The target was a bacterial AraC-like protein, possibly a single domain of it. Its sequence: MTTFAEFESAERAAGADAVIERQWAPLTVLDTHTHPFAARALVVQGELWLAVDRDGQHGAERRLGPGDRFELARDVPHRERYGPEGATYWVARKA

The site was a patch of strands and neighboring loops, and the binder was a 123-residue nanobody that started as: EVQLLESGGGEVQPGGSLRLSCAASGFTYRVNIESWYRQAPGKQREWVSVITRSGSTYYAESVKGRFTISRDNAKNTLYLQMSSLRAEDTAVYYCVRVVLYEEGGDIHQIEYWGQGTLVTVKP

Computed backbone of the complex, before any changes:
């Protein structure tokens, strides 16, 4: 299992400006949103479903569990929902 | 001031029923989820049930079929109907609300917790 320190070291070497852990409560729903930074993440606990939305169109959901990775470019619209145990992921960000 | 106040706990015989209530006040934001958690003596806190903004309900496997979560939006009150109670259901039960807000281009969450209500199922 990759540790947070190993994830952080690798992502900073790849140019990340920040590396953090995010924890989300069970069954949390984040409607379509954007952020002004790129994100690269590793799921470490629980599960979530992530979808990329474009021009008001809802994309297909992709299930992510421990060991799965996802990335989002700056300003890409997306939405997510969290499973009954919530989820934790480590995320590297780059402005 | 934001407050969550649980009530309805008490002592009950095995197989009995209780209804927990959680009155909320002072909330001005849109609530994302409402839930019940419990903590038995010497154990870690665990989620029991969740109701989402859209009204979908979810239950921990240990309580599925015995507990029912519901809410009354007009009274700003969350309920947990517990039936077929067992000794292992003895715990302090907590009402929890999760609120989401945007700041700095990111989404943040706040969890609000009540002080808890004790449920004791007699041996």
């Amino acid at each position: 299992m990759t540790t947070f320190a190993e994830f952080e070291s690798a992502e900073r070497a790849a140019g990340a400006d920040a590396v953090i852990e995010r924890q989300w409560a069970p069954l949390t729903v984040l409607d379509t949103h954007t952020h002004p930074f790129a994100a690269r993440a590793l799921v470490v606990q629980g599960e979530l479903w992530l979808a990329v939305d474009r021009d008001g169109q809802h994309g297909a959901e992709r299930r992510l569990g421990p060991g799965d990775r996802f990335e989002l470019a700056r300003d890409v619209p997306h939405r997510e929902r969290y499973g009954p145990e919530g989820a934790t992921y480590w995320v590297a960000r780059k402005a | 001031e934001v407050q969550l106040l649980e009530s309805g706990g008490g002592e009950v015989q095995p197989g009995g029923s209780l209804r927990l209530s959680c009155a909320a006040s002072g909330f001005t934001y849109r609530v994302n989820i409402e839930s019940w958690y419990r903590q038995a003596p010497g154990k870690q806190r665990e989620w029991v049930s969740v109701i989402t903004r859209s009204g979908s309900t979810y239950y921990a496997e240990s309580v599925k079929g015995r507990f029912t979560i519901s809410r009354d939006n007009a009274k700003n009150t969350l309920y947990l109907q517990m039936s077929s109670l067992r000794a292992e259901d003895t715990a302090v039960y907590y009402c929890v609300r999760v609120v989401l807000y945007e700041e700095g281009g990111d989404i943040h969450q706040i969890e609000y917790w009540g002080q808890g209500t004790l449920v004791t199922v007699k041996p």

Target residues R22 to F37 supplied most of the site, joined by P84 and R93. Numbering is sequential along each chain, with no antibody scheme, and all replacements were in the binder. Nothing was measured experimentally; both structures and binding effects are computed predictions.

## Round 1

N32F/V50I/V98M/I107Q spanned all three CDRs. N32 had hydrogen-bonded to the backbone of target V29, V50 rested on target L27, and V98 grazed target A25. I107 lay against target L30 and H33, with a backbone hydrogen bond to target R22.

The variant's predicted affinity came out far behind the start. No reliable pose emerged. A polar glutamine may have suited I107's hydrophobic surroundings poorly, but the replacements could not be separated.

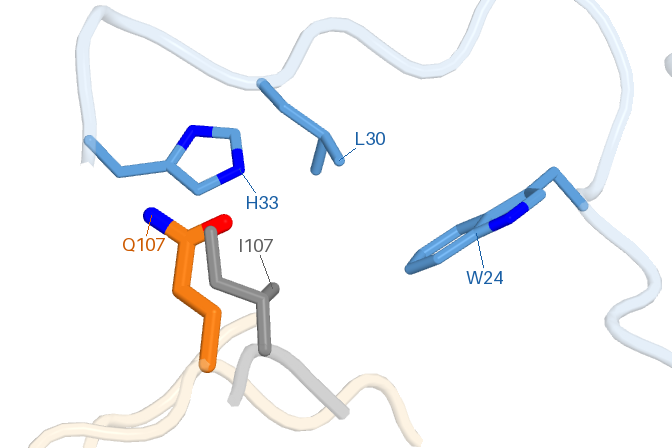
I107Q overlaid on the earlier pose near target W24, L30 and H33, with the old side chain gray, the new one orange and target residues blue. Only one of the repeated predictions is pictured each time, with dashes for its possible hydrogen bonds; the text follows the consensus of the predictions, so the two can differ.

## Round 2

I33T/Y58I changed a CDR1 residue that skimmed target A25 through T28 and a CDR2 tyrosine that leaned on target L27.

Predicted binding improved over the start, and this became the working design. T33 stayed in light contact with target P26 through T28, while I58 reached both target L27 and P84. That added nonpolar contact may have helped, though neither replacement was tested alone.

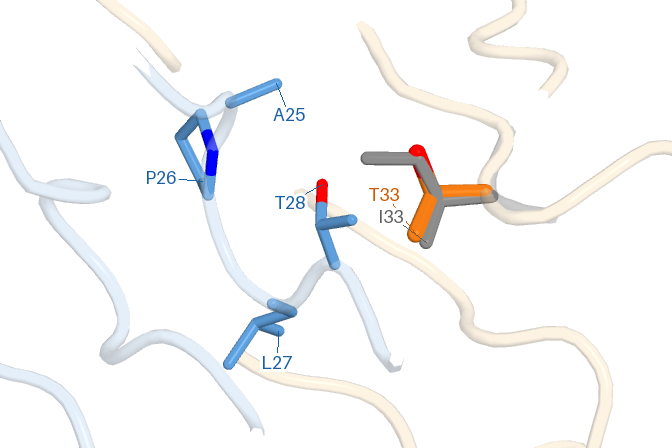
I33T beside target A25, P26, L27 and T28.

## Round 3

V50T/I58Y/E102K altered both CDR2 residues on target L27, with I58 also touching target P84. E102 in CDR3 had no steady partner.

The combination boosted computed affinity and was carried forward. T50 and Y58 both met target L27, and K102 brushed target T34. Framework W47 gained packing against target P26 but lost a hydrogen bond to target E85. These small shifts did not clearly explain the gain.

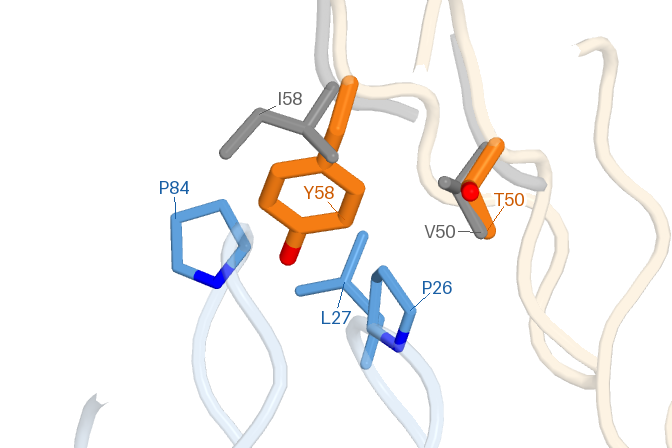
V50T and I58Y with target P26, L27 and P84.

## Round 4

K102I/D106S/Q109R/E111D lay entirely in CDR3. D106 had formed salt bridges with target R22 and R93 and touched target F37. Q109 lay on target W24 and hydrogen-bonded to the backbone of target Q23 and A25. K102 and E111 grazed target T34 and A25, respectively.

Predicted binding went down sharply against the working design. The binder could not be placed with confidence. Removing an acid beside the target arginines was one plausible cause.

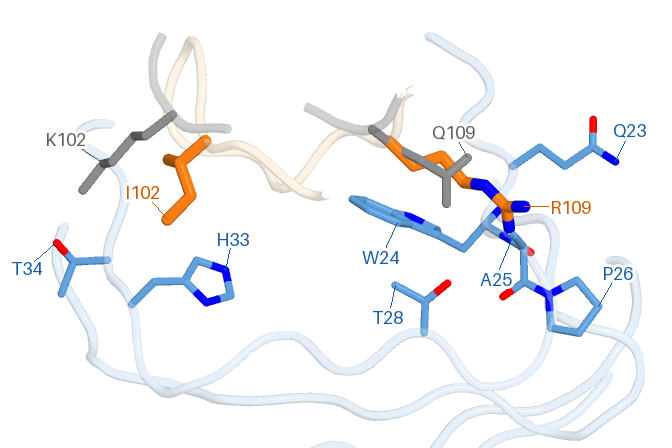
Q109R and K102I overlaid on the earlier pose, with target Q23 through P26, T28, H33 and T34.

## Round 5

In N32F/K102Q/H108D, the most engaged outgoing residue was N32, which touched target T28 and bonded to the backbone of target V29. K102 and H108 only brushed target T34 and R22, respectively.

The modelled effect was strongly unfavorable, and no dependable pose was found. Phenylalanine cannot make asparagine's side-chain hydrogen bonds and needs more room, either of which could have contributed.

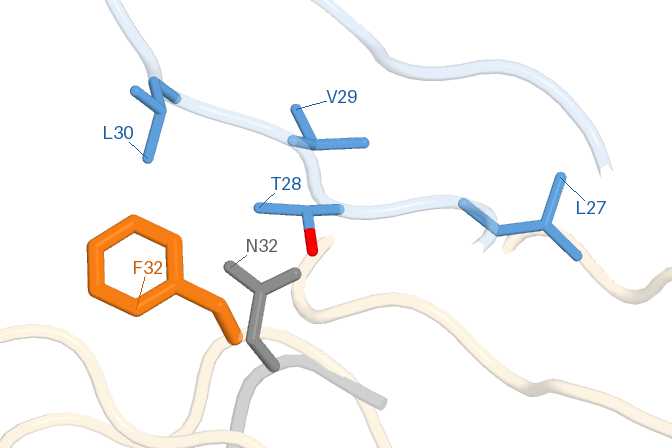
N32F beside target L27, T28, V29 and L30.

## Round 6

T50V/R53K/K102P/Q109L involved T50 on target L27, R53 in a salt bridge with target D31, K102 near target T34, and Q109 along target Q23 to A25.

The computed verdict was a large loss. The pose was uncertain, but leucine lacks the amide that glutamine offered the target backbone, and proline may have distorted CDR3.

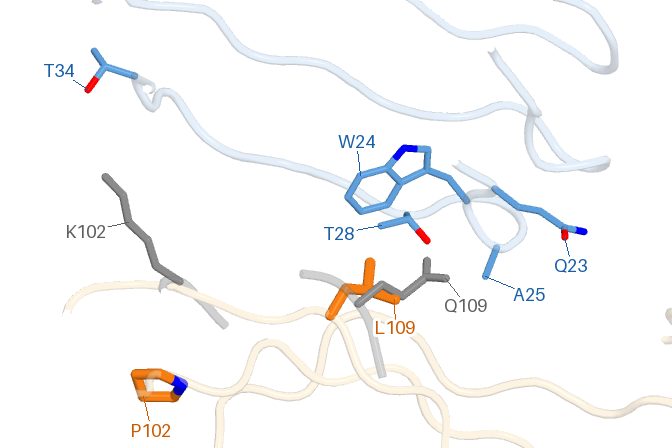
Q109L and K102P overlaid on the earlier pose, with target Q23, W24, A25, T28 and T34.

## Round 7

T33Q/Q109G lengthened a residue that skimmed target P26 to T28 and removed the side chain that lay on target W24 and bonded to the backbone beside it.

Expected affinity came out far behind the working design. Q33 hydrogen-bonded to target T28 and the backbone of target P26, and binder W47 reached target L27, but G109 hardly met target W24. The new bonds apparently could not offset losing the glutamine, or the flexibility that glycine adds.

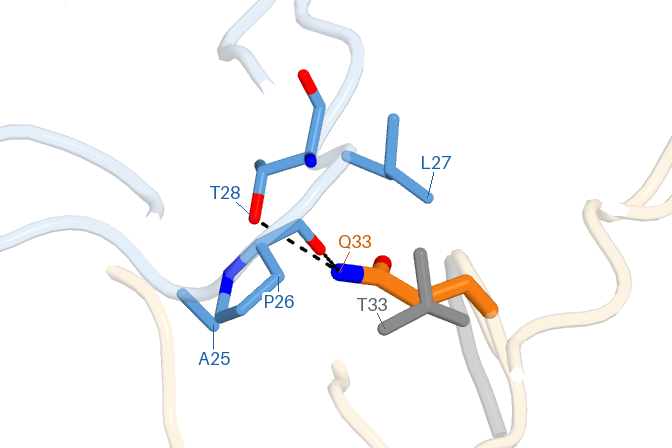
T33Q with target A25, P26, L27 and T28.

## Round 8

Before N32E/R53K/T57L/K102P, N32 engaged target T28 and V29, R53 paired with target D31, and K102 grazed target T34. T57 had no steady contact.

Predicted binding deteriorated greatly. Yet E32 kept the backbone bond to target V29, K53 kept the salt bridge, and binder V98 settled onto target A25. L57 and P102 had no steady partners, and binder I107 lost target L30, perhaps because proline reshaped CDR3.

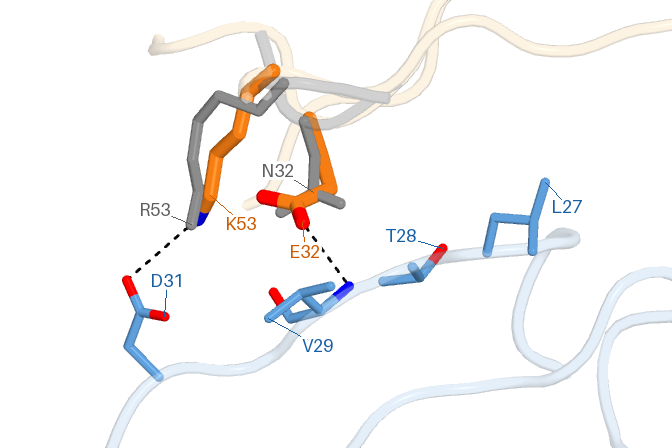
N32E and R53K with target L27, T28, V29 and D31.

## Round 9

N32D/T50V/R53K/K102E changed N32 at target T28 and V29, T50 at target L27, R53 at target D31, and K102 near target T34.

The set compromised modelled affinity. V50 still met target L27, but D32 lost the backbone bond, and neither K53 nor E102 held a contact. Aspartate lacks asparagine's hydrogen-bond donor, and its charge may have been unwelcome near target D31.

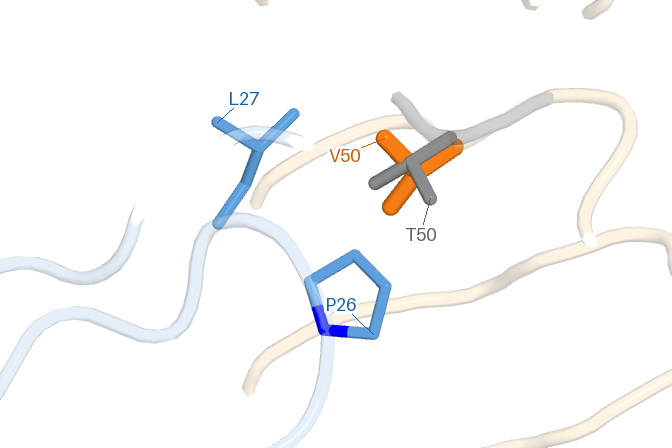
T50V beside target P26 and L27.

## Round 10

N32S/G105D/I107Y/E111R replaced N32 at target T28 and V29, and I107 at target R22, L30 and H33. G105 had skimmed the target loop from T34 to F37, and E111 grazed target A25.

Computed binding went down steeply. Y107 kept the isoleucine's contacts and D105 met target P36, but S32 lost its hydrogen bond. Binder D106 also left target F37, and binder W47 left target P26. Serine may have been too short, and a side chain at 105 may have displaced its neighbor.

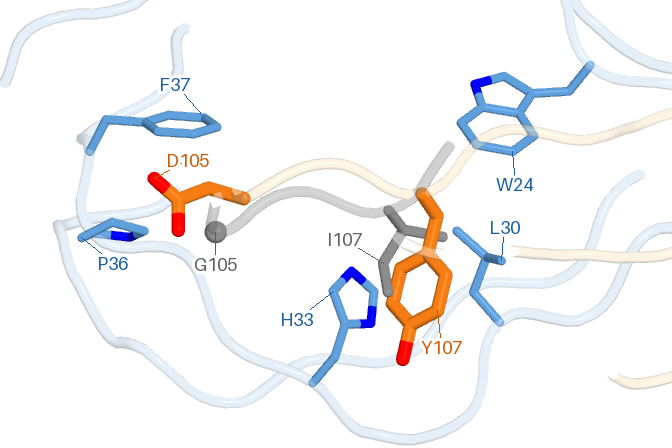
I107Y and G105D with target W24, L30, H33, P36 and F37.

## Round 11

N32V/V98S replaced the asparagine at target T28 and V29, along with a valine lightly touching target A25 and T28.

The prediction was strongly unfavorable. Both new residues made only glancing contact, and binder L100 lost target T28, although binder Q109 and E111 gained packing against target A25. Valine's inability to bond to the backbone of target V29 was a plausible contributor.

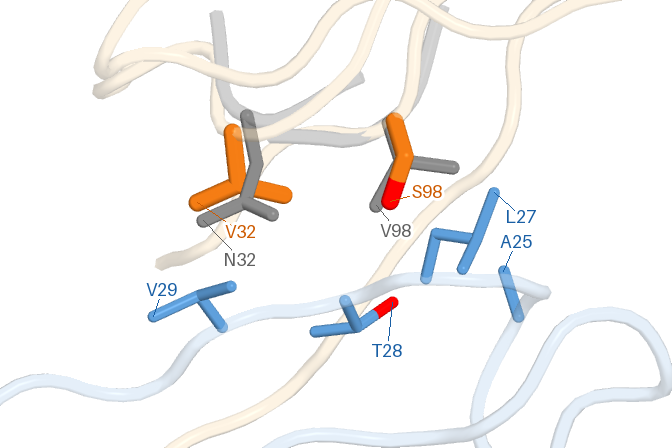
N32V and V98S with target A25, L27, T28 and V29.

## Round 12

T50V/R53K/T57L/Y58I stayed within CDR2. T50 and Y58 had rested on target L27, R53 paired with target D31, and T57 had no steady partner.

The computed verdict was a large gain, and this became the working design. V50 and I58 both met target L27, while K53 kept the salt bridge and also lay against target V29. L57 remained unengaged. Binder W47 gained a bond to the backbone of target P84 and binder V98 packed against target A25, though binder Q109 lost its bond to target Q23.

Aliphatic groups probably suited target L27 and V29. Still, T50V, R53K and T57L had all appeared in losing variants, so the credit belonged to the combination.

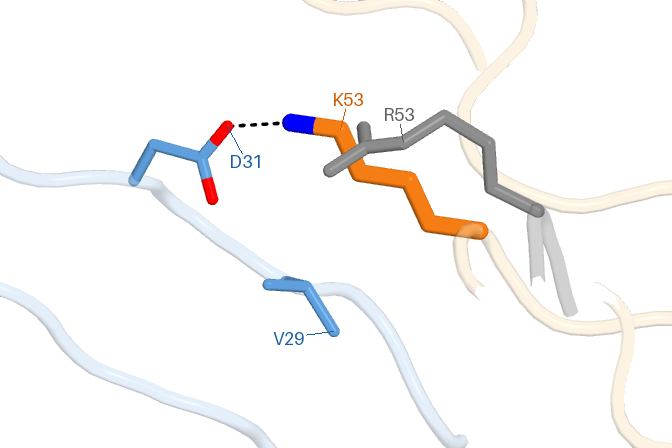
R53K with target V29 and D31.

## Round 13

E34M/K102D changed E34, which had no steady target contact, and K102, which brushed target T34.

Predicted affinity came out far behind the new working design. Neither new residue engaged the target, and the contacts did not explain so large a drop.

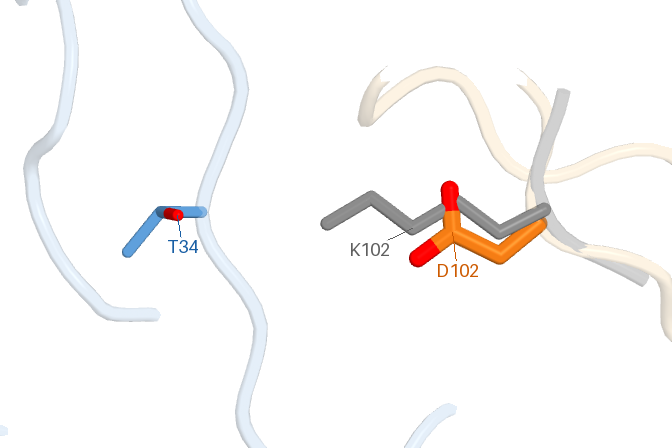
K102D near target T34.

## Round 14

T52A/K102G/E111D shortened residues that only grazed target L27, T34 and A25, respectively.

Modelled binding deteriorated severely. A52 and G102 lost those light contacts, while D111 kept its own. Binder V98 stopped packing against target A25, and binder Y37 gained target P26. A shift in CDR3 shape was possible, but the contacts gave no clear cause.

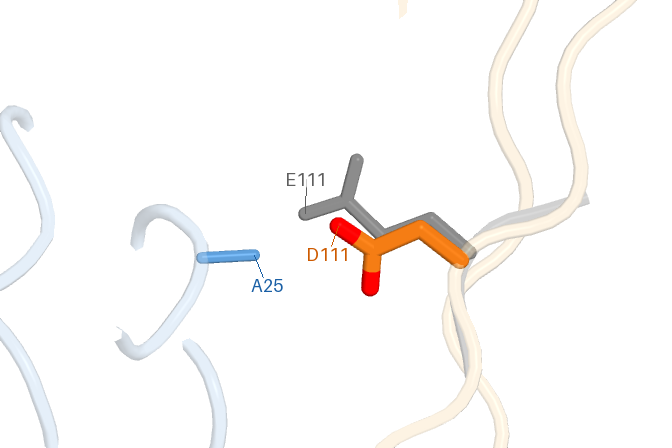
E111D beside target A25.

## Round 15

N32S/G105A shortened the residue bonded to the backbone of target V29 and added a methyl group where glycine skimmed target T34 to F37.

The pair badly compromised expected affinity. A105 pressed against target P36 and F37, but S32 lost the hydrogen bond and binder K53 left target V29. Binder D106 lost both target F37 and its salt bridge to target R22. As in round 10, filling position 105 may have dislodged D106, though N32S was present both times.

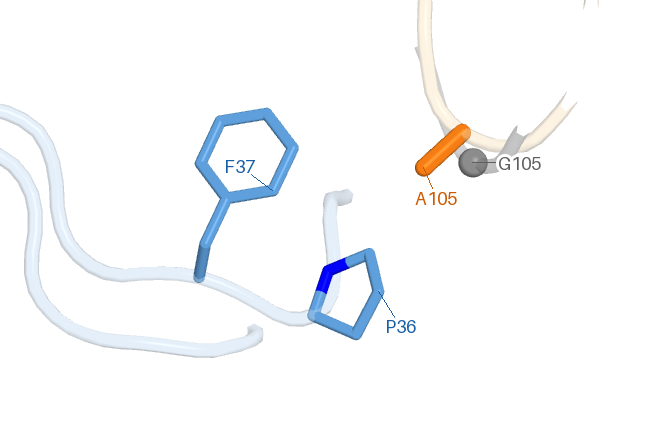
G105A with target P36 and F37.

## Round 16

L100F/D106G/I107L/Q109R covered the main CDR3 contacts. L100 had lain on target T28 and L30, D106 bridged the target arginines, I107 nestled among target W24, L30 and H33, and Q109 engaged target W24 and A25.

Predicted binding went far down, with no trustworthy pose. Losing the acid while adding an arginine probably suited this partly basic site poorly, and the reshaped hydrophobic residues may also have mattered.

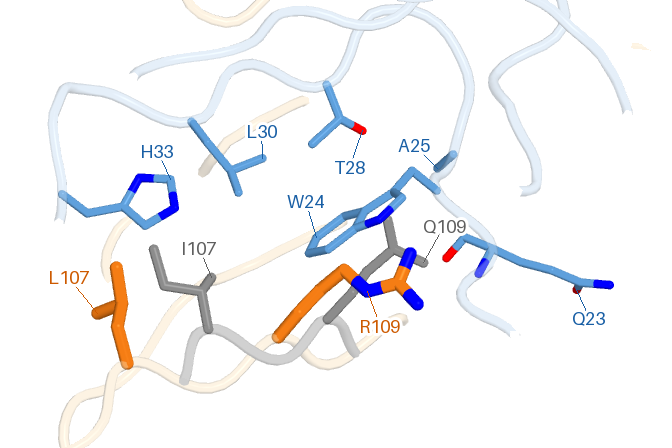
Q109R and I107L overlaid on the earlier pose, with target Q23, W24, A25, T28, L30 and H33.

## Round 17

G105L/D106Y enlarged the glycine beside target T34 to F37 and the aspartate paired with target R22 and R93.

The computed effect was strongly unfavorable, and the binder's placement was uncertain. Tyrosine could not replace the salt bridges, and adjacent bulky side chains may have crowded the target loop.

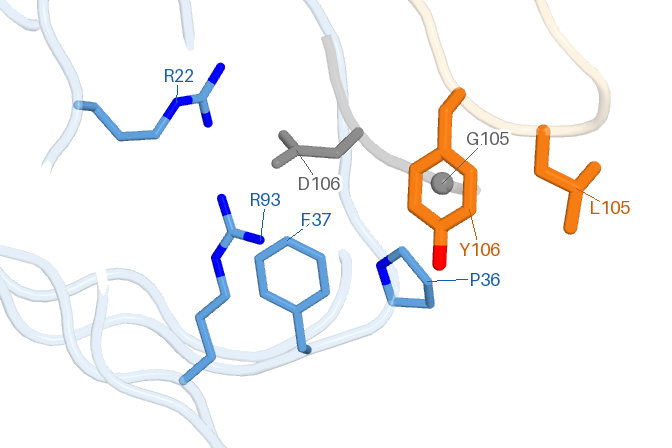
D106Y and G105L overlaid on the earlier pose, with target R22, P36, F37 and R93.

## Round 18

N32S/G105K/I107V changed N32 at the backbone of target V29, G105 beside target T34 to F37, and I107 against target W24, L30 and H33.

The predicted verdict was a large loss. No reliable pose showed why, but shorter side chains at 32 and 107 may have weakened contacts, while lysine may have crowded the loop.

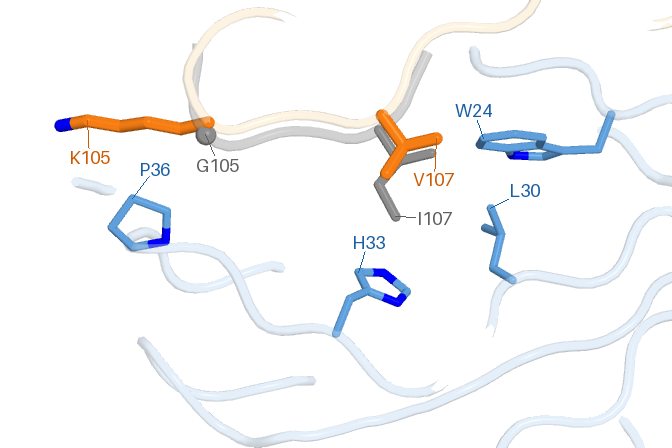
I107V and G105K with target W24, L30, H33 and P36.

## The resulting design

The best design overall came from round 12: EVQLLESGGGEVQPGGSLRLSCAASGFTYRVNTESWYRQAPGKQREWVSVITKSGSLIYAESVKGRFTISRDNAKNTLYLQMSSLRAEDTAVYYCVRVVLYKEGGDIHQIEYWGQGTLVTVKP

It carried I33T/R53K/T57L/Y58I/E102K relative to the start, with position 50 back to valine. Its predicted binding was far better than the start's, and its interface was modelled with confidence.

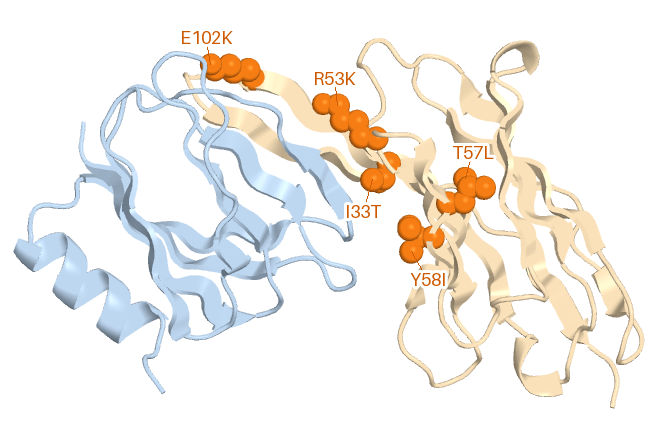
The whole final complex, with the target pale blue, the binder pale orange and side chains that differ from the start as orange spheres.

## What the predictions favored

Every round combined replacements, so preferences at single positions remain inferences. In the binder's CDR2, the predictions favored aliphatic V50 and I58 on target L27, together with K53 reaching across target V29 to D31. Framework W47 supported them against target P26 and P84.

In CDR3, they favored an acid at 106 for target R22 and R93, and hydrophobic V98, L100 and I107 along the target surface around W24, A25 and L30. The binder amides N32 and Q109 suited the target backbone at V29 and A25. Binder T33, L57 and K102 came with winning combinations but made little or no contact.

The predictions argued against giving binder G105 a side chain or replacing binder N32, D106, I107 or Q109, since every variant that did so fell behind. The same held for replacing K102, for unclear reasons. New contacts were not worth pursuing at the expense of the salt bridges or the backbone bonds to target V29 and A25.